# Reading a minibinder's interface with Cmr5

How can a small protein cover exposed hydrocarbon while also accommodating the charged and polar groups beside it? That is the problem posed by this largely helical site on Cmr5, a CRISPR type III-B/RAMP module-associated protein from Pseudomonadota, where leucines lie among arginines and amide side chains.

Target sequence: MSAGNPRSLDLRSHRVARAAYARVEARKADEQRKKYGALVHKLPGMILQNGLAQTTGFLLAKAQKEPHAYAVLEDLVDVLTRSGSSTIQGGATGLHQRVIAADLNETLLLTRRALEAAGWMKRYVQGVLRIDATGTAEGDDAA

Starting binder, 84 residues: NNFKFKTSKEARKAGIKLGKNTDDPYIVKYFVEEYVMSDKSIKELLKIAESKEALKEIAKALKKHLEEVKGSDFFDDEDLDEFD

This is the structural model for those sequences.
Amino acid sequence: MSAGNPRSLDLRSHRVARAAYARVEARKADEQRKKYGALVHKLPGMILQNGLAQTTGFLLAKAQKEPHAYAVLEDLVDVLTRSGSSTIQGGATGLHQRVIAADLNETLLLTRRALEAAGWMKRYVQGVLRIDATGTAEGDDAA
Amino acid sequence: NNFKFKTSKEARKAGIKLGKNTDDPYIVKYFVEEYVMSDKSIKELLKIAESKEALKEIAKALKKHLEEVKGSDFFDDEDLDEFD
């Protein structure tokens, strides 16, 4: 409980970064962290080249069989929600439903917010998990 | 009407060319919704859309977007290229 202090002058971009950091750091203990990291490295490019609707649809379908795809999609939703960048209800399915129902203005903004979140996740995969774009973890290379 | 591009830069160029070459707001809306354009490219598309009566509703949406992403939220071409 913060007594006597005014509310924090919290920038949205800082909230996005903190939310992404928390989710990615938690993945250090994930058995599938290398696959998670490789997919996160591709996530901004997927959004840029295919749009958010196709990207979230692909991840949702892949999540049926692949724990790392589910984790990436869940972390993306969590970053958007906890940062206040979007009001997503219903988790991964809710994000996709929101995207396919959006008008042009909402599509532009939501896609921009998702790209921002994915970018921070990618940076922390590289910097915190130490996993590069090929899914190779620093320190696993014994040679 | 299938747009397939290998890079975000190619998609951005195609979007501007599309805006110049059509008055069909549905085609422009579809393209802008399915591909990410930089906010710099959205500014350019806005000028084109403002010149065409058929695209006036597209222009309104693009203008509203640019007002919402001023300052640190602005993505120019080089910001997008970092994600390729």
């Amino acid at each position: 409980m913060s007594a006597g202090n005014p509310r924090s002058l919290d920038l949205r971009s800082h909230r996005v970064a903190r939310a992404a950091y928390a989710r990615v750091e938690a993945r250090k203990a994930d058995e599938q962290r290398k696959k998670y990291g490789a997919l996160v490295h591709k996530l901004p490019g997927m959004i840029l080249q295919n749009g958010l609707a196709q990207t979230t649809g692909f991840l949702l379908a892949k999540a049926q069989k692949e724990p790392h795809a589910y984790a990436v999609l869940e972390d993306l939703v969590d970053v958007l929600t906890r940062s206040g960048s979007s009001t997503i209800q219903g988790g991964a399915t809710g994000l996709h439903q929101r995207v396919i129902a959006a008008d042009l203005n909402e599509t532009l903004l939501l896609t921009r917010r998702a790209l921002e979140a994915a970018g921070w996740m990618k940076r922390y995969v590289q910097g915190v998990l130490r996993i590069d774009a090929t899914g190779t973890a620093e320190g696993d290379d014994a040679a | 009407n299938n747009f397939k591009f290998k890079t975000s830069k190619e998609a951005r160029k195609a979007g501007i060319k599309l805006g110049k070459n059509t008055d069909d707001p549905y085609i422009v809306k579809y393209f802008v919704e399915e591909y990410v354009m930089s906010d710099k490219s959205i500014k350019e598309l806005l000028k084109i859309a403002e010149s065409k009566e058929a695209l006036k509703e597209i222009a309104k949406a693009l203008k509203k977007h640019l007002e919402e992403v001023k300052g640190s939220d602005f993505f120019d071409d080089e910001d997008l290229d970092e994600f390729d």

All structures and binding outcomes here are computed, not measured. Each candidate makes one substitution in the binder and is compared with the best design so far, on which it is built.

## The arginine cluster and the hydrophobic patches

A quick check on Ser72Asp: gain, loss, or wash?

Prediction: A large gain, and Asp72 is carried forward. Ser72, in a binder loop, has no stable partner, whereas aspartate forms salt bridges with target Arg12, Arg112 and Arg113. Charge complementarity probably explains the benefit. Elsewhere, binder Asp73 gives up its bridges to Arg12 and Arg113, binder Val69 settles against Arg112, and binder Ile58 leaves target Leu104.

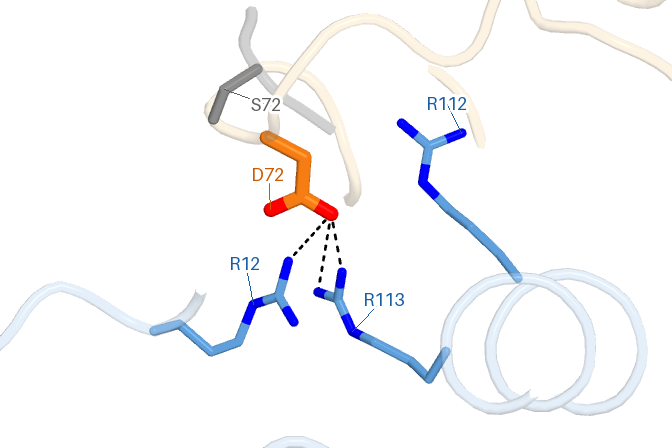
Ser72Asp beside target Arg12, Arg112 and Arg113, with the old side chain gray, the new one orange and target residues blue. Only one of the repeated predictions is pictured each time, with dashes for its possible hydrogen bonds; a bond that most other predictions lack is treated as absent in the text.

Lys29Arg: keep or toss, binding-wise?

Prediction: Either, as binding is about the same. Both residues rest against target Leu104 from binder helix 2, presumably through their similar hydrocarbon stems. Lysine stays.

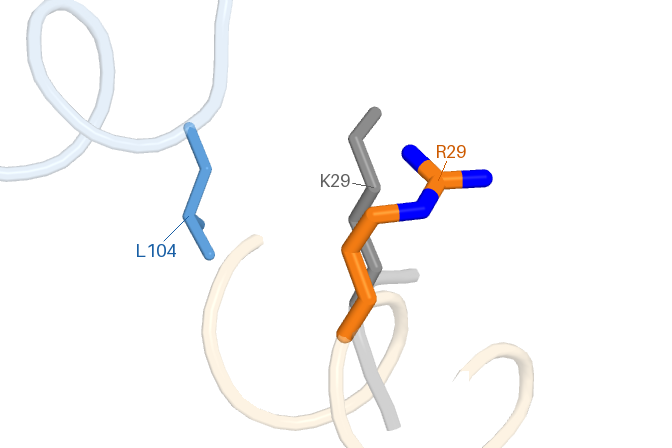
Lys29Arg beside target Leu104.

How would you characterise the binding outcome of Phe83Asp?

Prediction: Greatly impaired binding. Phe83, in binder helix 5, covers target Pro44, Leu48, Leu115 and Gly119, while aspartate only grazes target Gly45 and Lys122. A small, charged group seems a poor replacement for a ring on this nonpolar surface.

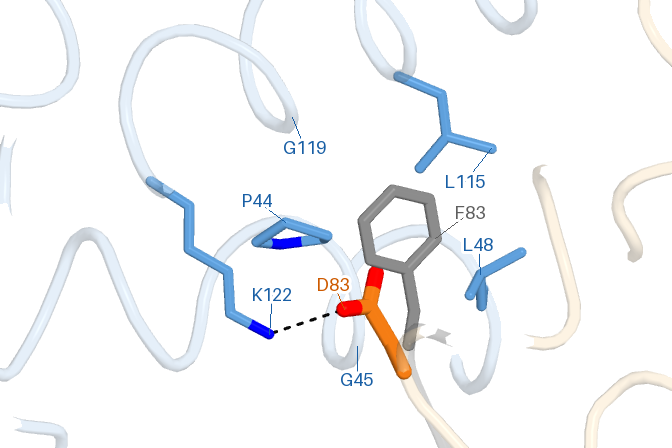
Phe83Asp with target Pro44, Gly45, Leu48, Leu115, Gly119 and Lys122.

## Around target Gln49, Leu108 and Leu104

Is Tyr35His affinity-enhancing, affinity-reducing, or affinity-neutral?

Prediction: Affinity-enhancing, so His35 joins Asp72 in the best design so far. Tyrosine in this binder loop leans on target Gln49, whereas histidine hydrogen-bonds to that residue's backbone. The smaller ring may place a nitrogen where the main chain can use it.

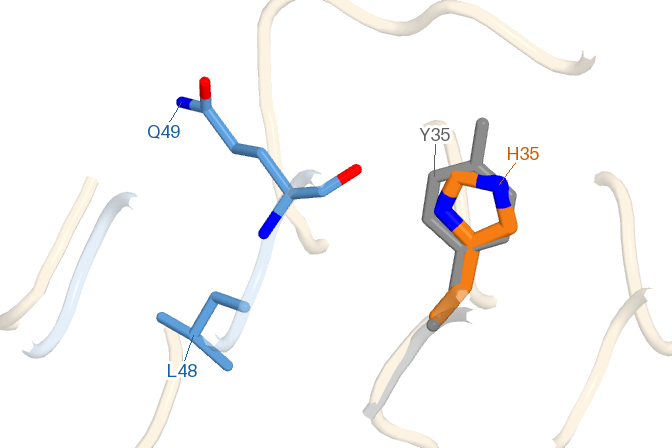
Tyr35His beside target Leu48 and Gln49.

Does His65Asn bring stronger binding than the best design so far?

Prediction: No, binding weakens sharply. His65, in binder helix 4, lies against target Leu108. The asparagine candidate cannot be placed reliably on the target, so its contacts are unknown, but a small amide may lack the packing surface of the ring.

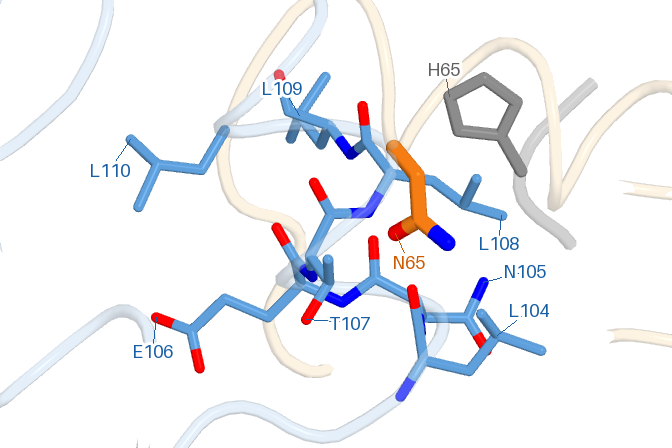
His65Asn laid onto the earlier design's pose, near target Leu104, Asn105 and Leu108.

Should you expect Glu33Asn to boost binding?

Prediction: No, expect a steep decline. Glu33, in binder helix 2, fits against target Leu104 and Thr107, and with asparagine the arrangement of the complex becomes uncertain. The substitution both shortens the side chain and removes its charge, so either could matter.

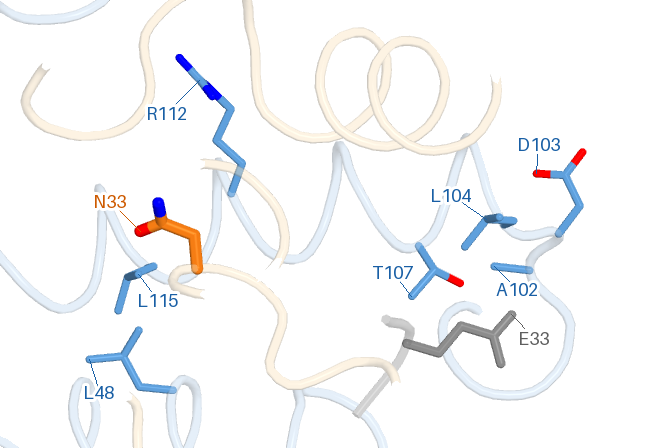
Glu33Asn superimposed on the earlier pose, with target Asp103, Leu104 and Thr107.

Is Glu33Gln a gain, a loss, or a wash?

Prediction: A large loss. Glutamine is long enough in principle to reach target Leu104 and Thr107 as glutamate does, yet no dependable binding geometry emerges. This suggests that the carboxylate itself matters, although the packing contacts do not explain why.

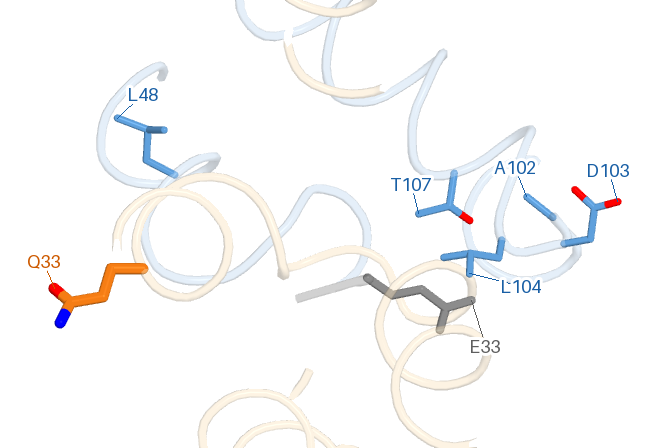
Glu33Gln overlaid on the earlier pose, with target Ala102, Leu104 and Thr107.

## Backbone hydrogen bonds and their neighbours

For binding, would you keep or toss Asp73Leu?

Prediction: Toss; binding worsens greatly. Binder loop residue Asp73 makes a backbone hydrogen bond to target Arg112 and sits near the like-charged target Glu116. Leucine would remove that repulsion, but the candidate has no well-defined position on the target. Perhaps the loop needs its negative charge near the arginines.

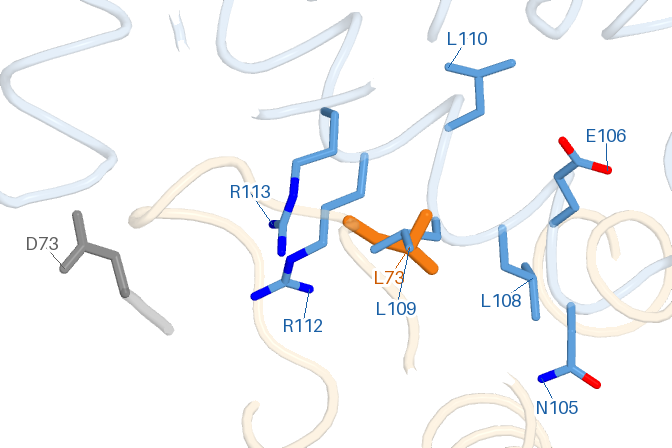
Asp73Leu laid onto the earlier pose, with target Leu109, Arg112 and Arg113.

How would you describe binding after His35Ile?

Prediction: Severely impaired. Isoleucine's side chain cannot reproduce histidine's hydrogen bond to the backbone of target Gln49, and the modelled complex is unreliable. Since tyrosine is accommodated without that bond, isoleucine's branched, non-aromatic shape may also be at fault.

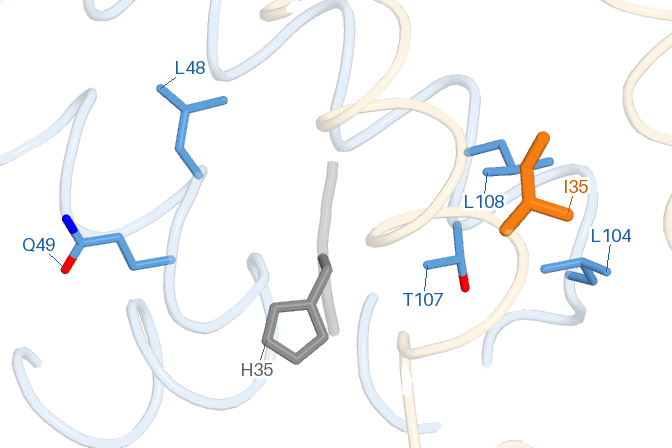
His35Ile superimposed on the earlier pose, with target Leu48 and Gln49.

Where does Glu34His belong: affinity-enhancing, affinity-reducing, or affinity-neutral?

Prediction: Affinity-neutral, so glutamate stays. This position in binder helix 2 loses its hydrogen bond to target Gln54 but keeps its backbone-to-backbone bond with target Gly51. The Gln54 contact appears dispensable.

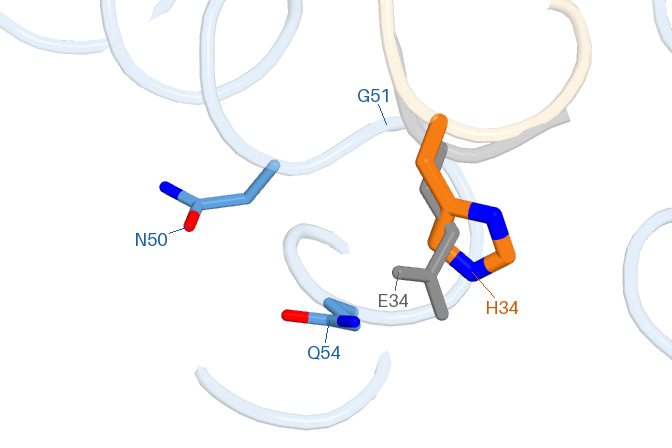
Glu34His beside target Asn50, Gly51 and Gln54.

Does Glu33Lys bind more strongly than the best design so far?

Prediction: No, binding is much weaker. Where glutamate meets target Leu104 and Thr107, lysine yields no trustworthy contacts to inspect. It offers a long hydrocarbon stem but the opposite charge, so the result fits a need for the carboxylate.

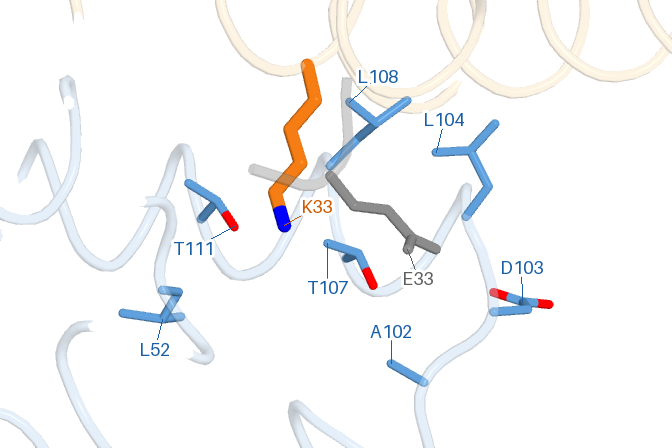
Glu33Lys overlaid on the earlier pose, with target Asp103, Leu104 and Thr107.

Is a boost in binding likely from Asp73Lys?

Prediction: No, expect a large decline. The candidate's placement is too uncertain to say whether the backbone bond to target Arg112 survives. Lysine might seem suited to target Glu116, but the nearby arginines could repel it. Together with the leucine result, this points to a preference for aspartate.

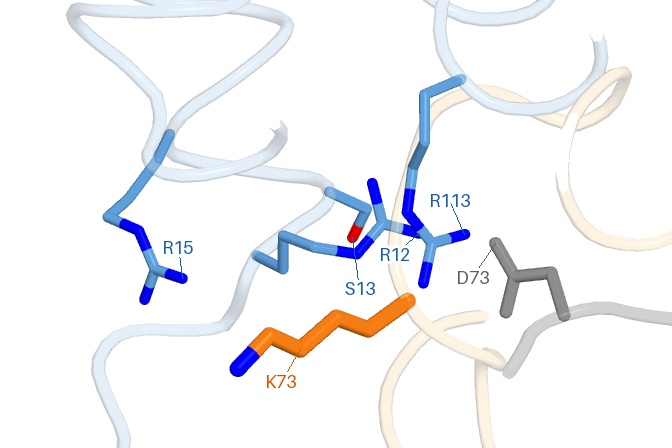
Asp73Lys laid onto the earlier pose, with target Arg12, Ser13, Arg15 and Arg113.

## The surfaces near target Leu104, Gly51 and Leu48

A quick check on Lys29Tyr: gain, loss, or wash?

Prediction: A loss. Tyrosine keeps lysine's contact with target Leu104 and adds hydrogen bonds to the backbone of target Ala102 and Leu104. However, binder Glu33 comes off target Leu104, binder His35 loses its bond to target Gln49, and binder Leu80 leaves target Leu48. Fitting the ring apparently costs more elsewhere than it earns locally.

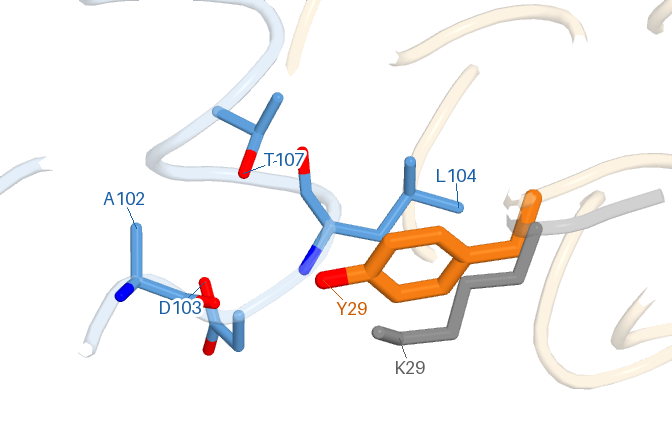
Lys29Tyr beside target Ala102, Asp103, Leu104 and Thr107.

Glu34Arg: keep or toss, as far as binding goes?

Prediction: Either; binding is essentially unaffected, and glutamate is retained. Arginine preserves the main-chain bond with target Gly51 and drops the bond to target Gln54, while binder Glu82 gains a salt bridge with target Arg123. Tolerance of a charge reversal suggests that position 34 works mainly through its backbone.

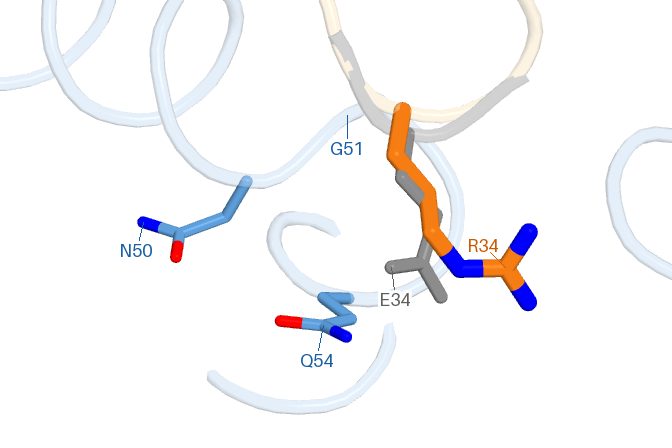
Glu34Arg beside target Asn50, Gly51 and Gln54.

What is the binding outcome of Ser8Gln?

Prediction: Strongly impaired binding. Ser8, in a binder loop, nestles against target Leu48, and with glutamine no convincing complex is found. The longer side chain may be too big for the space.

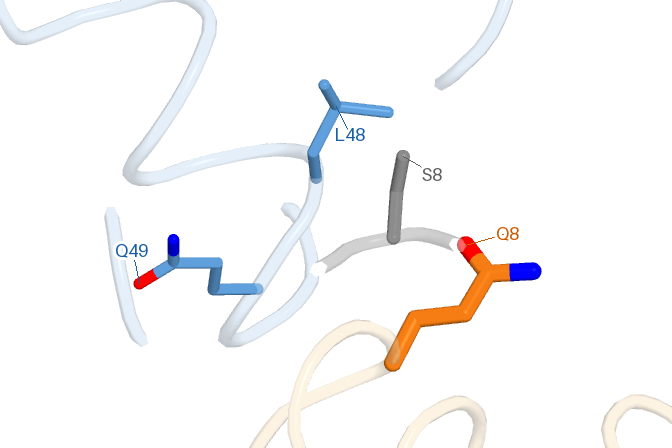
Ser8Gln superimposed on the earlier pose, with target Leu48 and Gln49.

Would you class Glu33Phe as enhancing, reducing, or neutral for affinity?

Prediction: Affinity-reducing, by a wide margin. Glutamate's contacts with target Leu104 and Thr107 might suggest room for a hydrophobic ring, but this candidate's binding mode is unresolved. Amides, an amine and an aromatic ring all fare badly here, and the missing carboxylate is a plausible common cause.

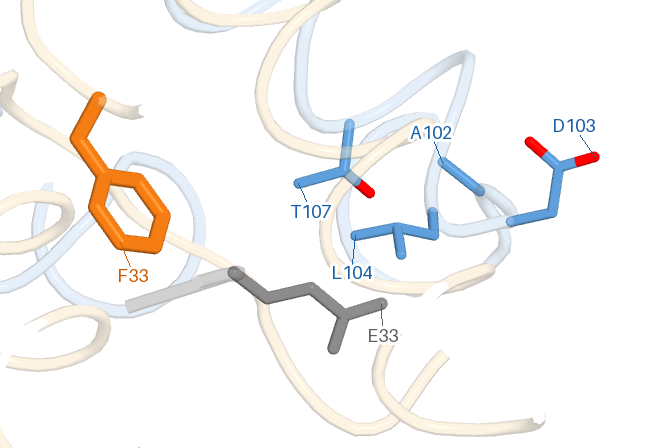
Glu33Phe overlaid on the earlier pose, with target Ala102, Asp103, Leu104 and Thr107.

## Along the target helix from Leu108 to Gly119

Does Leu62Gln strengthen binding over the best design so far?

Prediction: No, it weakens binding greatly. Leu62, in binder helix 4, only brushes target Leu108, and the glutamine candidate cannot be positioned with confidence. So slight a contact does not explain the loss. Leucine may instead support the binder's own fold.

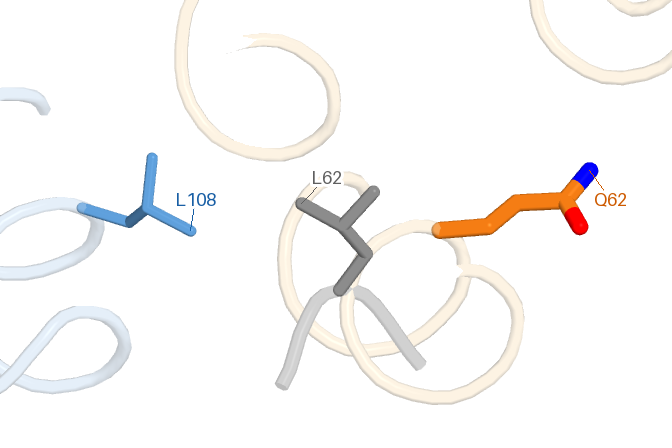
Leu62Gln laid onto the earlier pose, with target Leu108.

Should you expect Phe83Asp to boost binding now that the binder carries His35?

Prediction: No, expect a large decline again. In this background the ring lies on target Pro44, Leu115 and Gly119, and aspartate finds no lasting contact. Lost hydrophobic packing remains the likely reason.

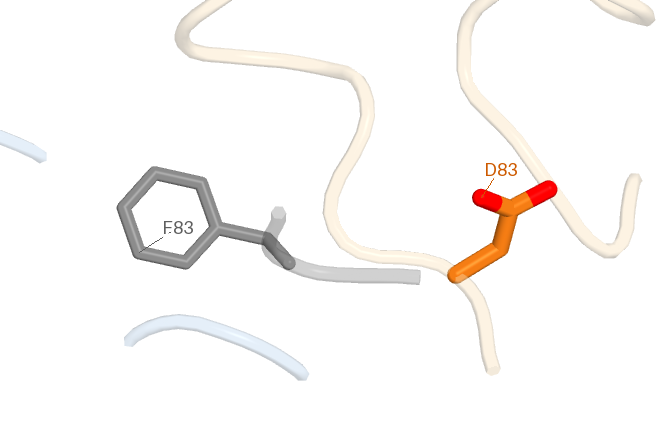
Phe83Asp with the old binder laid onto the new pose and no target residues drawn.

Does Asp72His come out as a gain, a loss, or a wash?

Prediction: A large loss. The salt bridges from position 72 to target Arg12, Arg112 and Arg113 vanish, and histidine has no consistent partner. Binder Asp73 resumes bridging to Arg12 and Arg113, as it does alongside serine, but apparently cannot compensate.

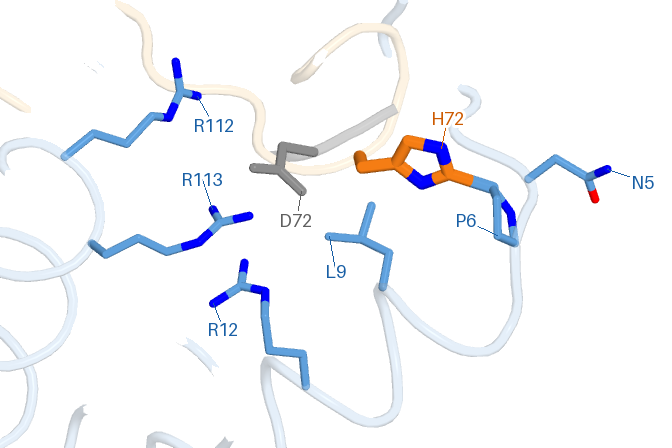
Asp72His with target Arg12, Arg112 and Arg113.

## The whole interface

The best design overall is Tyr35His/Ser72Asp. It is predicted to bind far better than the starting binder, and its interface is modelled with confidence.

Final sequence: NNFKFKTSKEARKAGIKLGKNTDDPYIVKYFVEEHVMSDKSIKELLKIAESKEALKEIAKALKKHLEEVKGDDFFDDEDLDEFD

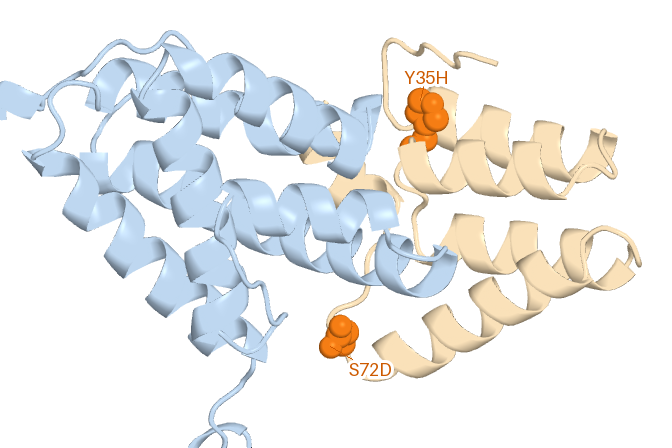
The whole final complex, with the target pale blue, the binder pale orange and the Tyr35His/Ser72Asp side chains as orange spheres.

The predictions favor precisely placed negative charge at the target's arginine cluster: aspartate at binder position 72 to bridge Arg12, Arg112 and Arg113, with another kept at 73. They favor rings against the hydrophobic surfaces, with binder Phe83 on target Pro44, Leu115 and Gly119, and binder His65 on target Leu108. At binder position 35, histidine bonded to the backbone of target Gln49 is preferred to tyrosine and strongly preferred to isoleucine.

They also favor keeping the binder's small Ser8, along with Glu33 and Leu62, both of which matter more than their contacts suggest. There is some freedom at binder position 34, where the backbone bond to target Gly51 survives with histidine or arginine, and at 29, where lysine and arginine serve about equally. The changes to avoid, by these predictions, are removing the acids at binder positions 33, 72 or 73, putting polar groups in place of Leu62 or Phe83, and adding bulk such as glutamine at 8 or tyrosine at 29.